# Substitutions in a nanobody against N-(5'-phosphoribosyl)anthranilate isomerase

The target is N-(5'-phosphoribosyl)anthranilate isomerase from *Xylella fastidiosa*.

Target sequence: MNIPPYRTRIKFCGMTRVGDVRLASELGVDAVGLIFASGSSRLLTVSAACAIRRTVAPMVNVVALFQNNSADEIHTVVRTVRPTLLQFHGKEEDAFCRTFNVPYLKAIPMAGAEAKRICTRTLYLKYPNAAGFIFDSHLKGGTGQTFDWSRLPIDLHHPFLLAGGITPENVFDAIAATVPWGVDVSSGIELQPGIKDGDKMRQFVEEVRRADGRRQFGVA

Starting nanobody, numbered sequentially rather than by an antibody scheme: EVQLVESGGGLVQPGGSLRLSCAASGFTFSNRDVIGWVRRAPGKGEELVARINLGYDHTSYADSVKGRFTISADISKNTAYLQMNSLRVEDTAVYYCARREIDFGRPRRATVYWGQGTLVTVSS

Structure prediction before any mutation:
């Protein structure tokens, strides 16, 4: 039985500039996220998203993020931007998420009143067709403070990404604590909302690689 | 057959201590395992109280038990432990050992095994 090398996937979300997407591609990230949720400071028009889409390197996933958008808006993005994955951050139900014929990730909020302990059985019954989950673990302030990752249940057997408050300074510990399929970062690598910092982007990737290298205790 | 068997539960007075054990059989703990202790109190949901990632030698604890509980593992004995000190009435629960085996070679594959649970009662 072969045990493949451990590799945490990297998603850079809230991309708004072609130059930042080019750097993300050069750094070897697995996915970039383009936001179409109307309340976001990183919201893109379809036109801006298409310009960005054309510069995404081969084999990098393009994830379109929605929050309670209409089906018509989502269909337009699917036809014109051609994302490889959809991400639903709102109250969308599985049946709705399935209608666009593109694999989807479901974001699960970990803050607020619904941040009590996650019941994995209920979650998997509610979203049986999700390709994976993103656990959004925003802490108030979001400035490198340790997220209480003990709130994630141990019995998560489907692929998941960890998001919210993730930074170059804490991503090693986040990976060690939760062993996710991937990590999803937005503000933790920014100069300001929607404007990425190249040095933070490099540092983030380096820290993820450092965490992956530490897994070598299990590989002969 | 893969099994996790918890032991060490019982009745203890507030301020007392217990040490729970989780003995594994049918497989050997390795540095690809995450071992956790989960408790369930009557009328309440599950709470992950402690987690150890053997590959990183990394531990984490719920805020409710930090400073009082310590998780550890002895790979040579194929056993994980939960040392519980300064016990309180609200620590009363059934405590379950869980093992999450990480397999990054296949999508959607993390196998989770559960023990049968051991009852801890903290009562004056």
């Amino acid at each position: 039985m072969n045990i493949p090398p451990y590799r945490t996937r990297i998603k850079f979300c809230g991309m708004t500039r072609v130059g930042d997407v080019r750097l993300a591609s050069e750094l070897g990230v697995d996915a970039v996220g383009l936001i179409f949720a109307s309340g976001s400071s990183r919201l893109l028009t379809v036109s801006a998203a298409c310009a960005i889409r054309r510069t995404v390197a081969p084999m990098v996933n393009v994830v379109a993020l929605f929050q309670n958008n209409s089906a018509d808006e989502i269909h337009t993005v699917v036809r014109t931007v051609r994302p490889t994955l959809l991400q639903f951050h709102g109250k969308e139900e599985d049946a709705f998420c399935r209608t666009f014929n593109v694999p989807y990730l479901k974001a699960i909020p970990m803050a607020g009143a619904e941040a009590k302990r996650i019941c994995t059985r209920t979650l998997y019954l509610k979203y049986p067709n999700a390709a994976g989950f993103i656990f959004d673990s925003h802490l108030k302030g979001g400035t490198g403070q340790t997220f209480d990752w003990s709130r994630l249940p141990i019995d998560l057997h489907h692929p998941f990404l960890l998001a919210g408050g993730i930074t170059p300074e804490n991503v090693f510990d986040a990976i060690a604590a939760t062993v996710p399929w991937g990590v999803d970062v937005s503000s933790g690598i920014e100069l300001q909302p929607g404007i990425k910092d190249g040095d933070k982007m490099r540092q983030f990737v380096e820290e993820v690689r450092r965490a992956d290298g530490r897994r070598q205790f299990g590989v002969a | 057959e893969v099994q996790l068997v918890e032991s060490g539960g019982g009745l203890v007075q507030p301020g007392g201590s217990l040490r729970l054990s989780c003995a594994a059989s049918g497989f050997t703990f390795s540095n690809r395992d995450v071992i956790g202790w989960v408790r369930r109190a009557p009328g309440k949901g599950e709470e992950l109280v402690a987690r150890i990632n053997l590959g990183y030698d990394h531990t984490s604890y719920a805020d409710s038990v930090k400073g009082r509980f310590t998780i550890s593992a002895d790979i040579s004995k194929n056993t994980a432990y939960l040392q519980m000190n300064s016990l309180r009435v609200e620590d009363t629960a059934v405590y379950y050992c869980a093992r999450r085996e990480i397999d990054f070679g296949r999508p959607r594959r993390a196998t989770v095994y559960w023990g049968q649970g051991t009852l801890v009662t903290v009562s004056s």

Every structure and binding outcome here comes from prediction, not measurement.

## H58A

What happens when CDR2's His58 shrinks to alanine? Predicted binding is about the same, so the starting nanobody remains the working design. Histidine rests against the target's helical Ala176 and Ala177, while alanine only grazes Ala176. That packing may be dispensable, or offset by new CDR3 contacts.

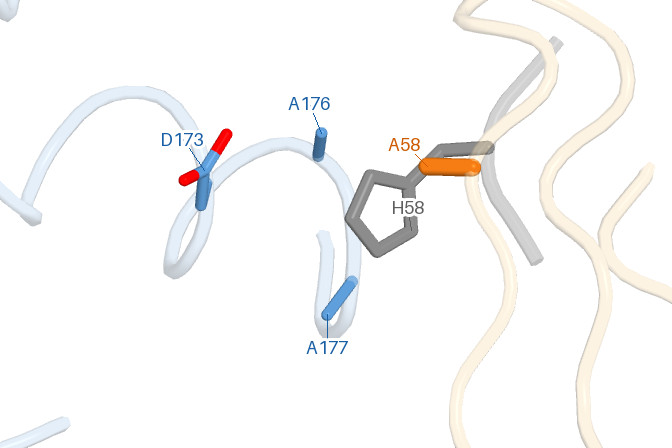
H58A near target Asp173, Ala176 and Ala177, with the old side chain gray, the new one orange and target residues blue. Here and below, any dashes link polar atoms that lie close in one sampled model; the discussion ignores those that don't recur across predictions.

## R109Y

How does tyrosine compare with Arg109 in CDR3? It is predicted to improve binding and joins the working design. Arginine hardly reaches target His157, whereas tyrosine lies against the target's Pro159, Pro180 and Trp181 and hydrogen-bonds to its Val179 backbone. These proline and tryptophan rings probably suit an aromatic partner better than a flexible, charged one.

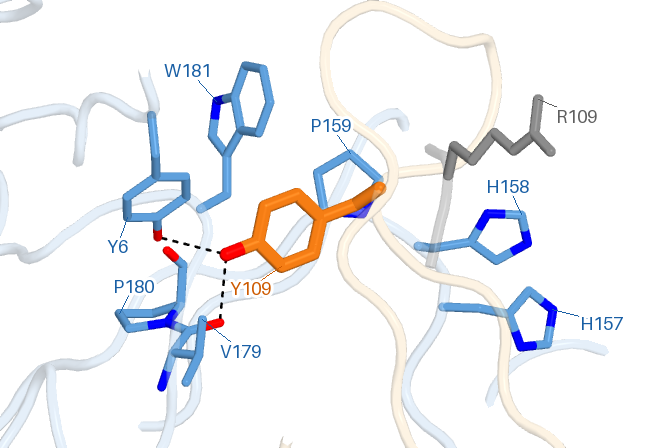
R109Y among target His157, Pro159, Val179, Pro180 and Trp181.

## R100L

What does leucine do in place of CDR3's Arg100? It is predicted to impair binding severely, and arginine stays. Arginine touches the target's Ile154 and hydrogen-bonds to its backbone at Leu156, Thr178 and Val179. Leucine's side chain cannot make such bonds, a likely cause, though the variant has no reliable pose to inspect.

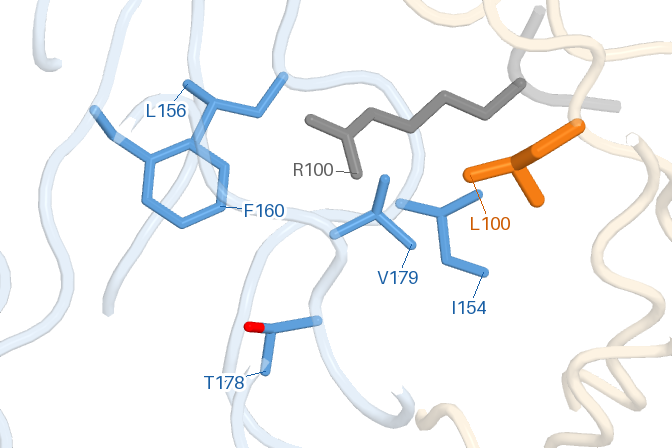
R100L with target Ile154, Leu156, Phe160, Thr178 and Val179.

## R32N

What if CDR1's Arg32 becomes asparagine? The substitution is computed to be favorable and is kept. Arginine only brushes target Arg215, while asparagine hydrogen-bonds to it. A neutral polar group plausibly suits that neighbor better than another positive charge. The binder's Val34 also gains contact with target Ile154 and Val179.

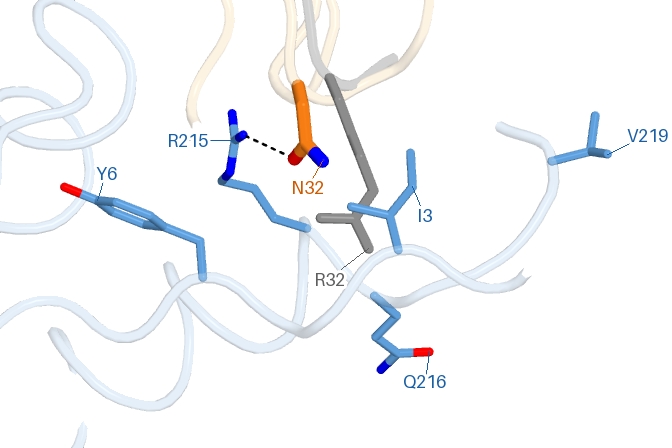
R32N near target Tyr6, Arg215 and Gln216.

## I102V

Does trimming CDR3's Ile102 to valine matter? The modelled interaction is essentially unchanged, and the working design keeps isoleucine. Valine gives up contact with target Tyr6 but still meets target Val179, suggesting that the extra reach adds little.

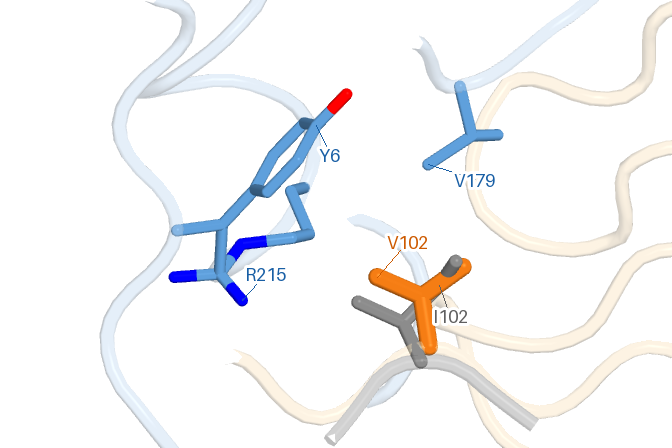
I102V beside target Tyr6, Val179 and Arg215.

## R106S

How does serine fare in place of CDR3's Arg106? It brings a predicted gain and is carried forward. Arginine has no consistent target contact, and serine merely skims target Trp181. Elsewhere, contact with target Ile154 passes from the binder's Arg100 to its Arg51. These contacts do not clearly explain the result.

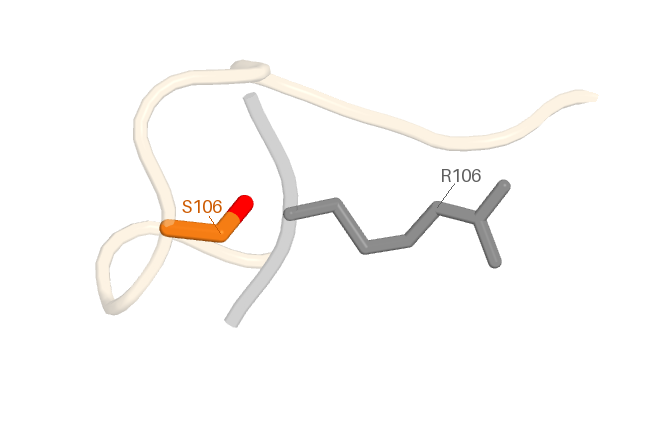
R106S, with no target residue close enough to draw.

## F104Y

What comes of adding a hydroxyl to CDR3's Phe104? The substitution is computed to be neutral, so phenylalanine stays. Either ring contacts target Tyr6, Trp181 and Arg215, and tyrosine adds hydrogen bonds to the target's Arg215 and Pro180 backbone. Those bonds may only repay the cost of taking the hydroxyl out of water.

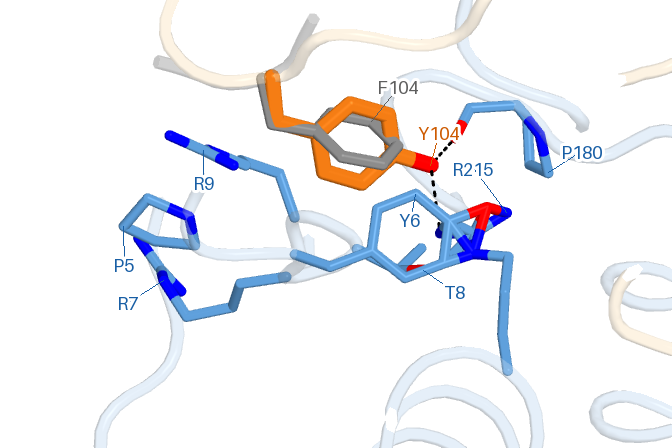
F104Y near target Tyr6, Pro180 and Arg215.

## V112G

What if CDR3's Val112 becomes glycine? The modelled interaction gets much weaker, and valine is retained. Valine leans on target Asp155, which glycine scarcely reaches, and framework Leu48 loses contact with target Ile154. Removing the side chain probably costs packing and may loosen the base of CDR3.

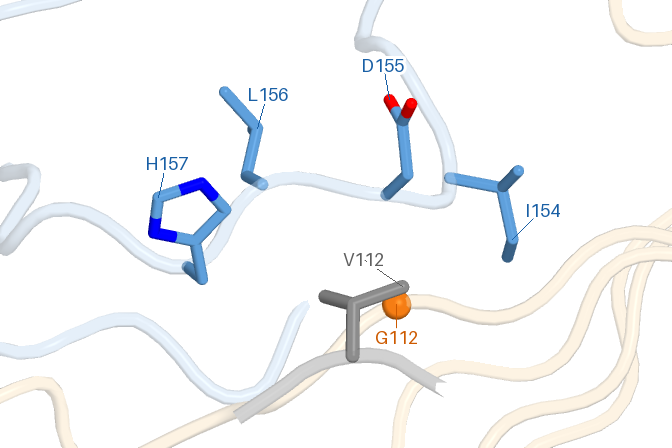
V112G beside target Ile154, Asp155, Leu156 and His157.

## Y109V

How does valine compare with CDR3's Tyr109? It is predicted to destabilize the complex greatly and is set aside. Tyrosine spans the target's His157 through Phe160, plus Pro180 and Trp181, and bonds to its Val179 backbone. Valine makes a backbone hydrogen bond with target His157, but its packing shrinks to Pro159 and Trp181. Hydrophobicity without the ring's reach appears insufficient.

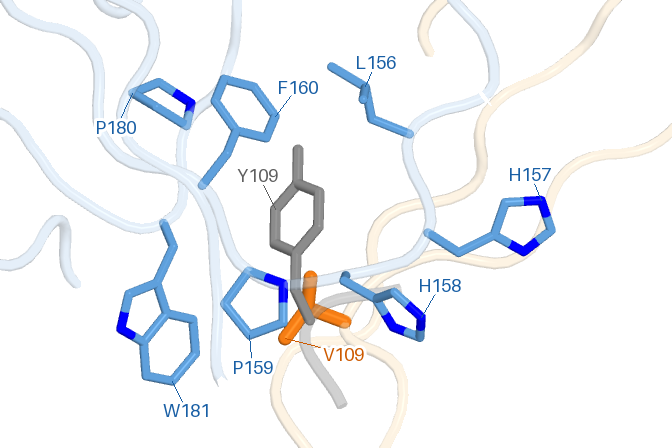
Y109V among target His157, Pro159, Phe160, Pro180 and Trp181.

## V34I

What does enlarging CDR1's Val34 to isoleucine do? It is computed to be unfavorable, so valine remains. Both side chains sit against target Ile154 and Val179, and the contacts offer no explanation. The space may simply fit valine better.

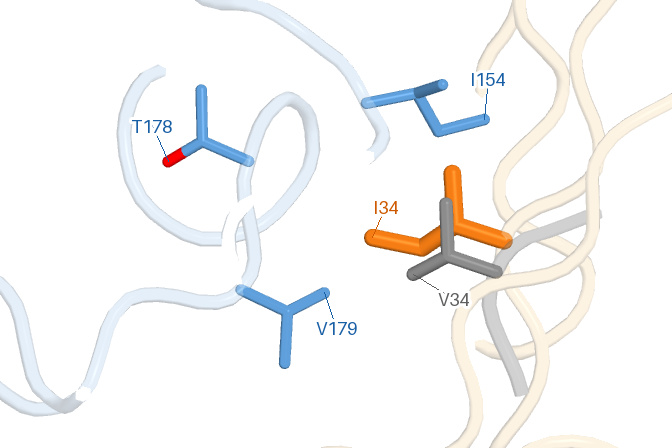
V34I with target Ile154, Thr178 and Val179.

## Y109D

What happens with aspartate in place of CDR3's Tyr109? The result is a large predicted loss, and tyrosine stays. Aspartate holds none of the ring's contacts with the target loops, the nanobody shifts position, and its Val34 leaves target Ile154 and Val179. A short, charged side chain seems poorly matched to this largely nonpolar patch.

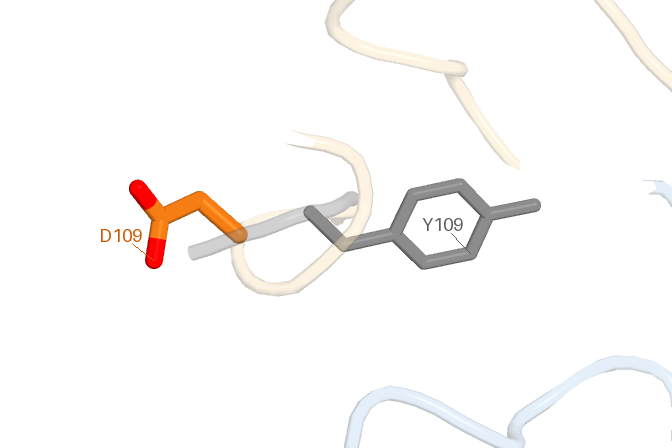
Y109D, with the old binder laid onto the new pose and no target residue close enough to draw.

## Y109R

What if Tyr109 returns to arginine in the current working design? The reversal is predicted to impair binding sharply and is not kept. Tyrosine's broad packing and hydrogen bond give way to a glancing touch on target His157. Arginine is long, so the preference probably reflects tyrosine's flat ring and hydroxyl more than size alone.

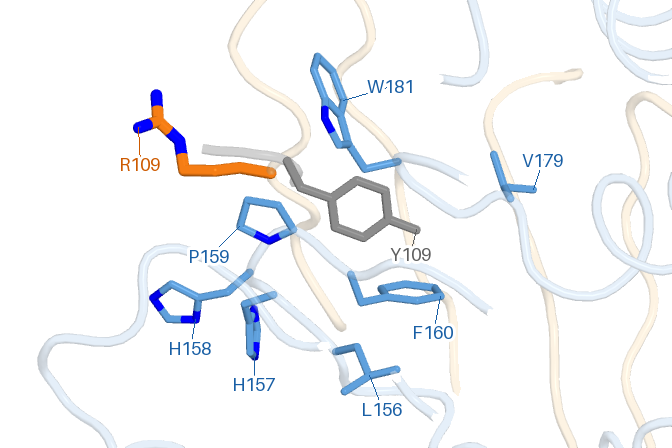
Y109R near target His157, Pro159, Val179 and Trp181.

## A110G

Does removing the methyl group of CDR3's Ala110 change anything? The modelled interaction becomes far weaker, so alanine is retained. Its backbone hydrogen-bonds to the backbone of target His157, a residue glycine only grazes. Glycine could form the same bond, but its flexibility may make the required loop shape harder to hold.

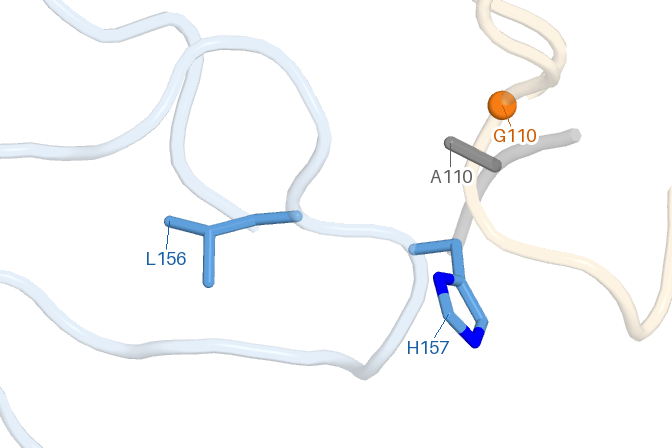
A110G beside target Leu156 and His157.

## V112H

How does histidine fare in place of CDR3's Val112? It is computed to be strongly unfavorable and is dropped. Histidine keeps the contact with target Asp155 and adds target His157. However, the binder's Asn31 loses its bond to the target's Arg215 backbone, and binder Val34 parts from target Val179. Together with V112G, this suggests that a compact side chain seats the nanobody best.

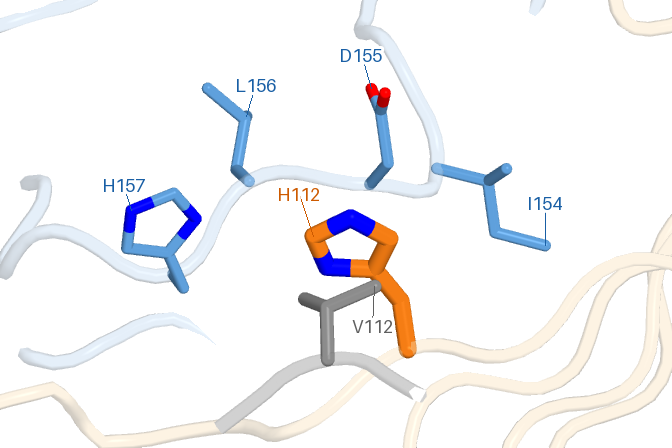
V112H with target Ile154, Asp155, Leu156 and His157.

## G55Q

What if CDR2's Gly55 becomes glutamine? A large predicted loss follows, and glycine stays. Glycine lightly touches the target's C-terminal region, whereas glutamine presses on its Arg215 and hydrogen-bonds to its backbone at Arg214 and Arg215. Meanwhile, the binder's Asn31 and Asn53 lose bonds to the target backbone at Arg215 and Ala177, respectively. Accommodating a side chain may distort CDR2 and displace its neighbors.

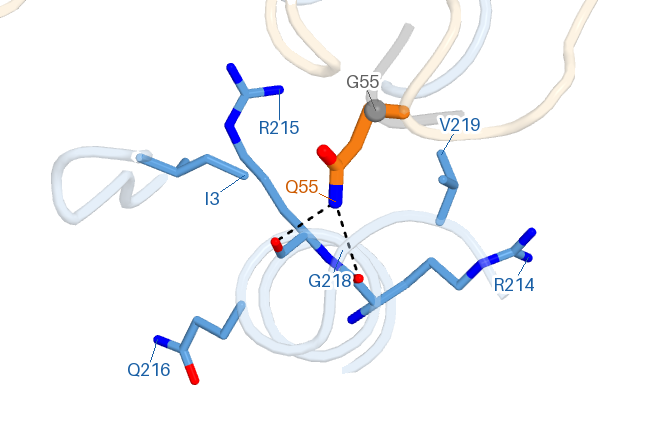
G55Q near target Arg214, Arg215, Gly218 and Val219.

## N53D

What does aspartate do in place of CDR2's Asn53? It is predicted to destabilize the complex severely, leaving the working design unchanged. Asparagine contacts target Val179 and hydrogen-bonds to the target backbone at Ala176 and Ala177. The variant cannot be placed with confidence, but a carboxylate donates no hydrogen bonds and would probably repel the carbonyl oxygens at this helix end.

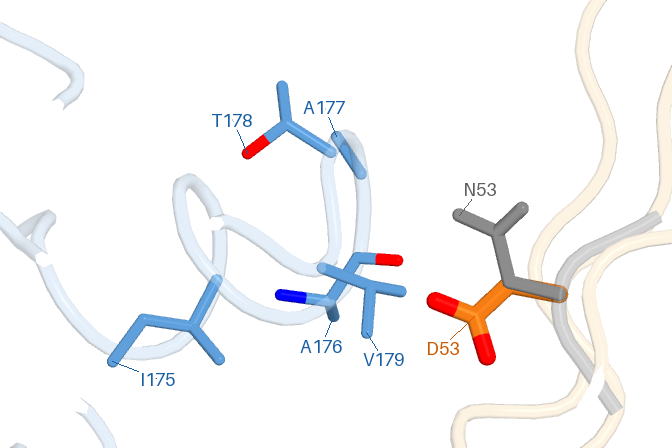
N53D laid onto the earlier design's pose, near target Ala176, Ala177 and Val179.

## N53S

And what does serine do in place of Asn53? It is predicted to stabilize the complex and is kept. Of asparagine's contacts, serine retains only the bond to the target's Ala176 backbone. Elsewhere, binder Tyr56 gains contact with target Phe172, and binder Arg100 bonds to the target's Leu156 backbone. A smaller neutral donor may satisfy the helix end while letting its neighbors settle.

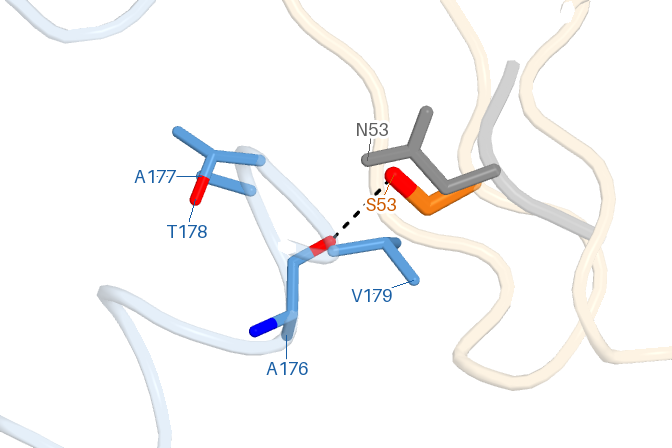
N53S beside target Ala176, Ala177, Thr178 and Val179.

## R32N/N53S/R106S/R109Y

The best design in the series carries R32N/N53S/R106S/R109Y. It is predicted to bind far better than the starting nanobody, and its interface is modelled with confidence.

Final sequence: EVQLVESGGGLVQPGGSLRLSCAASGFTFSNNDVIGWVRRAPGKGEELVARISLGYDHTSYADSVKGRFTISADISKNTAYLQMNSLRVEDTAVYYCARREIDFGSPRYATVYWGQGTLVTVSS

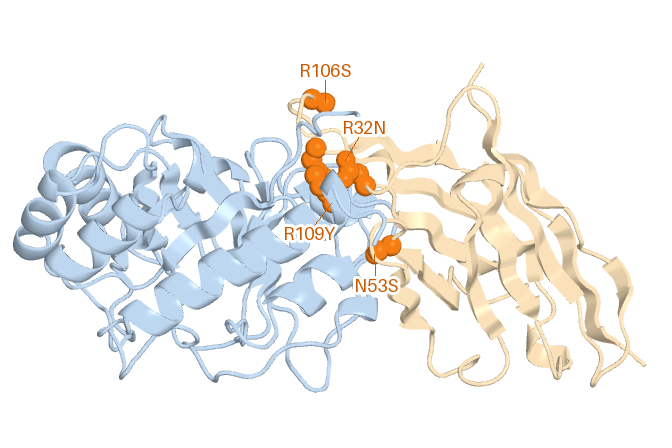
The whole final complex, with the target pale blue, the binder pale orange and the side chains that differ from the start as orange spheres.

## What this target wants from a binder

In CDR3, the predictions favor tyrosine at 109 to bridge the target loops around Pro159 and Trp181, and arginine at 100 to hydrogen-bond to the target backbone. They also favor the binder's compact Ala110 and Val112 against target His157 and Asp155.

In CDR1 and CDR2, they favor neutral polar side chains at 32 and 53: asparagine facing target Arg215, and serine facing the target's Ala176 backbone. The binder's Val34 suits target Ile154 and Val179. Its Tyr56 makes broad contact with the target helices, though no trial tests it.

Binder positions 58, 102 and 104 tolerate the substitutions tried, and serine is preferred to arginine at 106 for unclear reasons. The predictions disfavor aspartate at 53, leucine at 100, small or charged residues at 109, glycine at 110 or 112, and added bulk at 34, 55 or 112. Extra local contacts can accompany a predicted loss, so each substitution is best judged across the whole interface.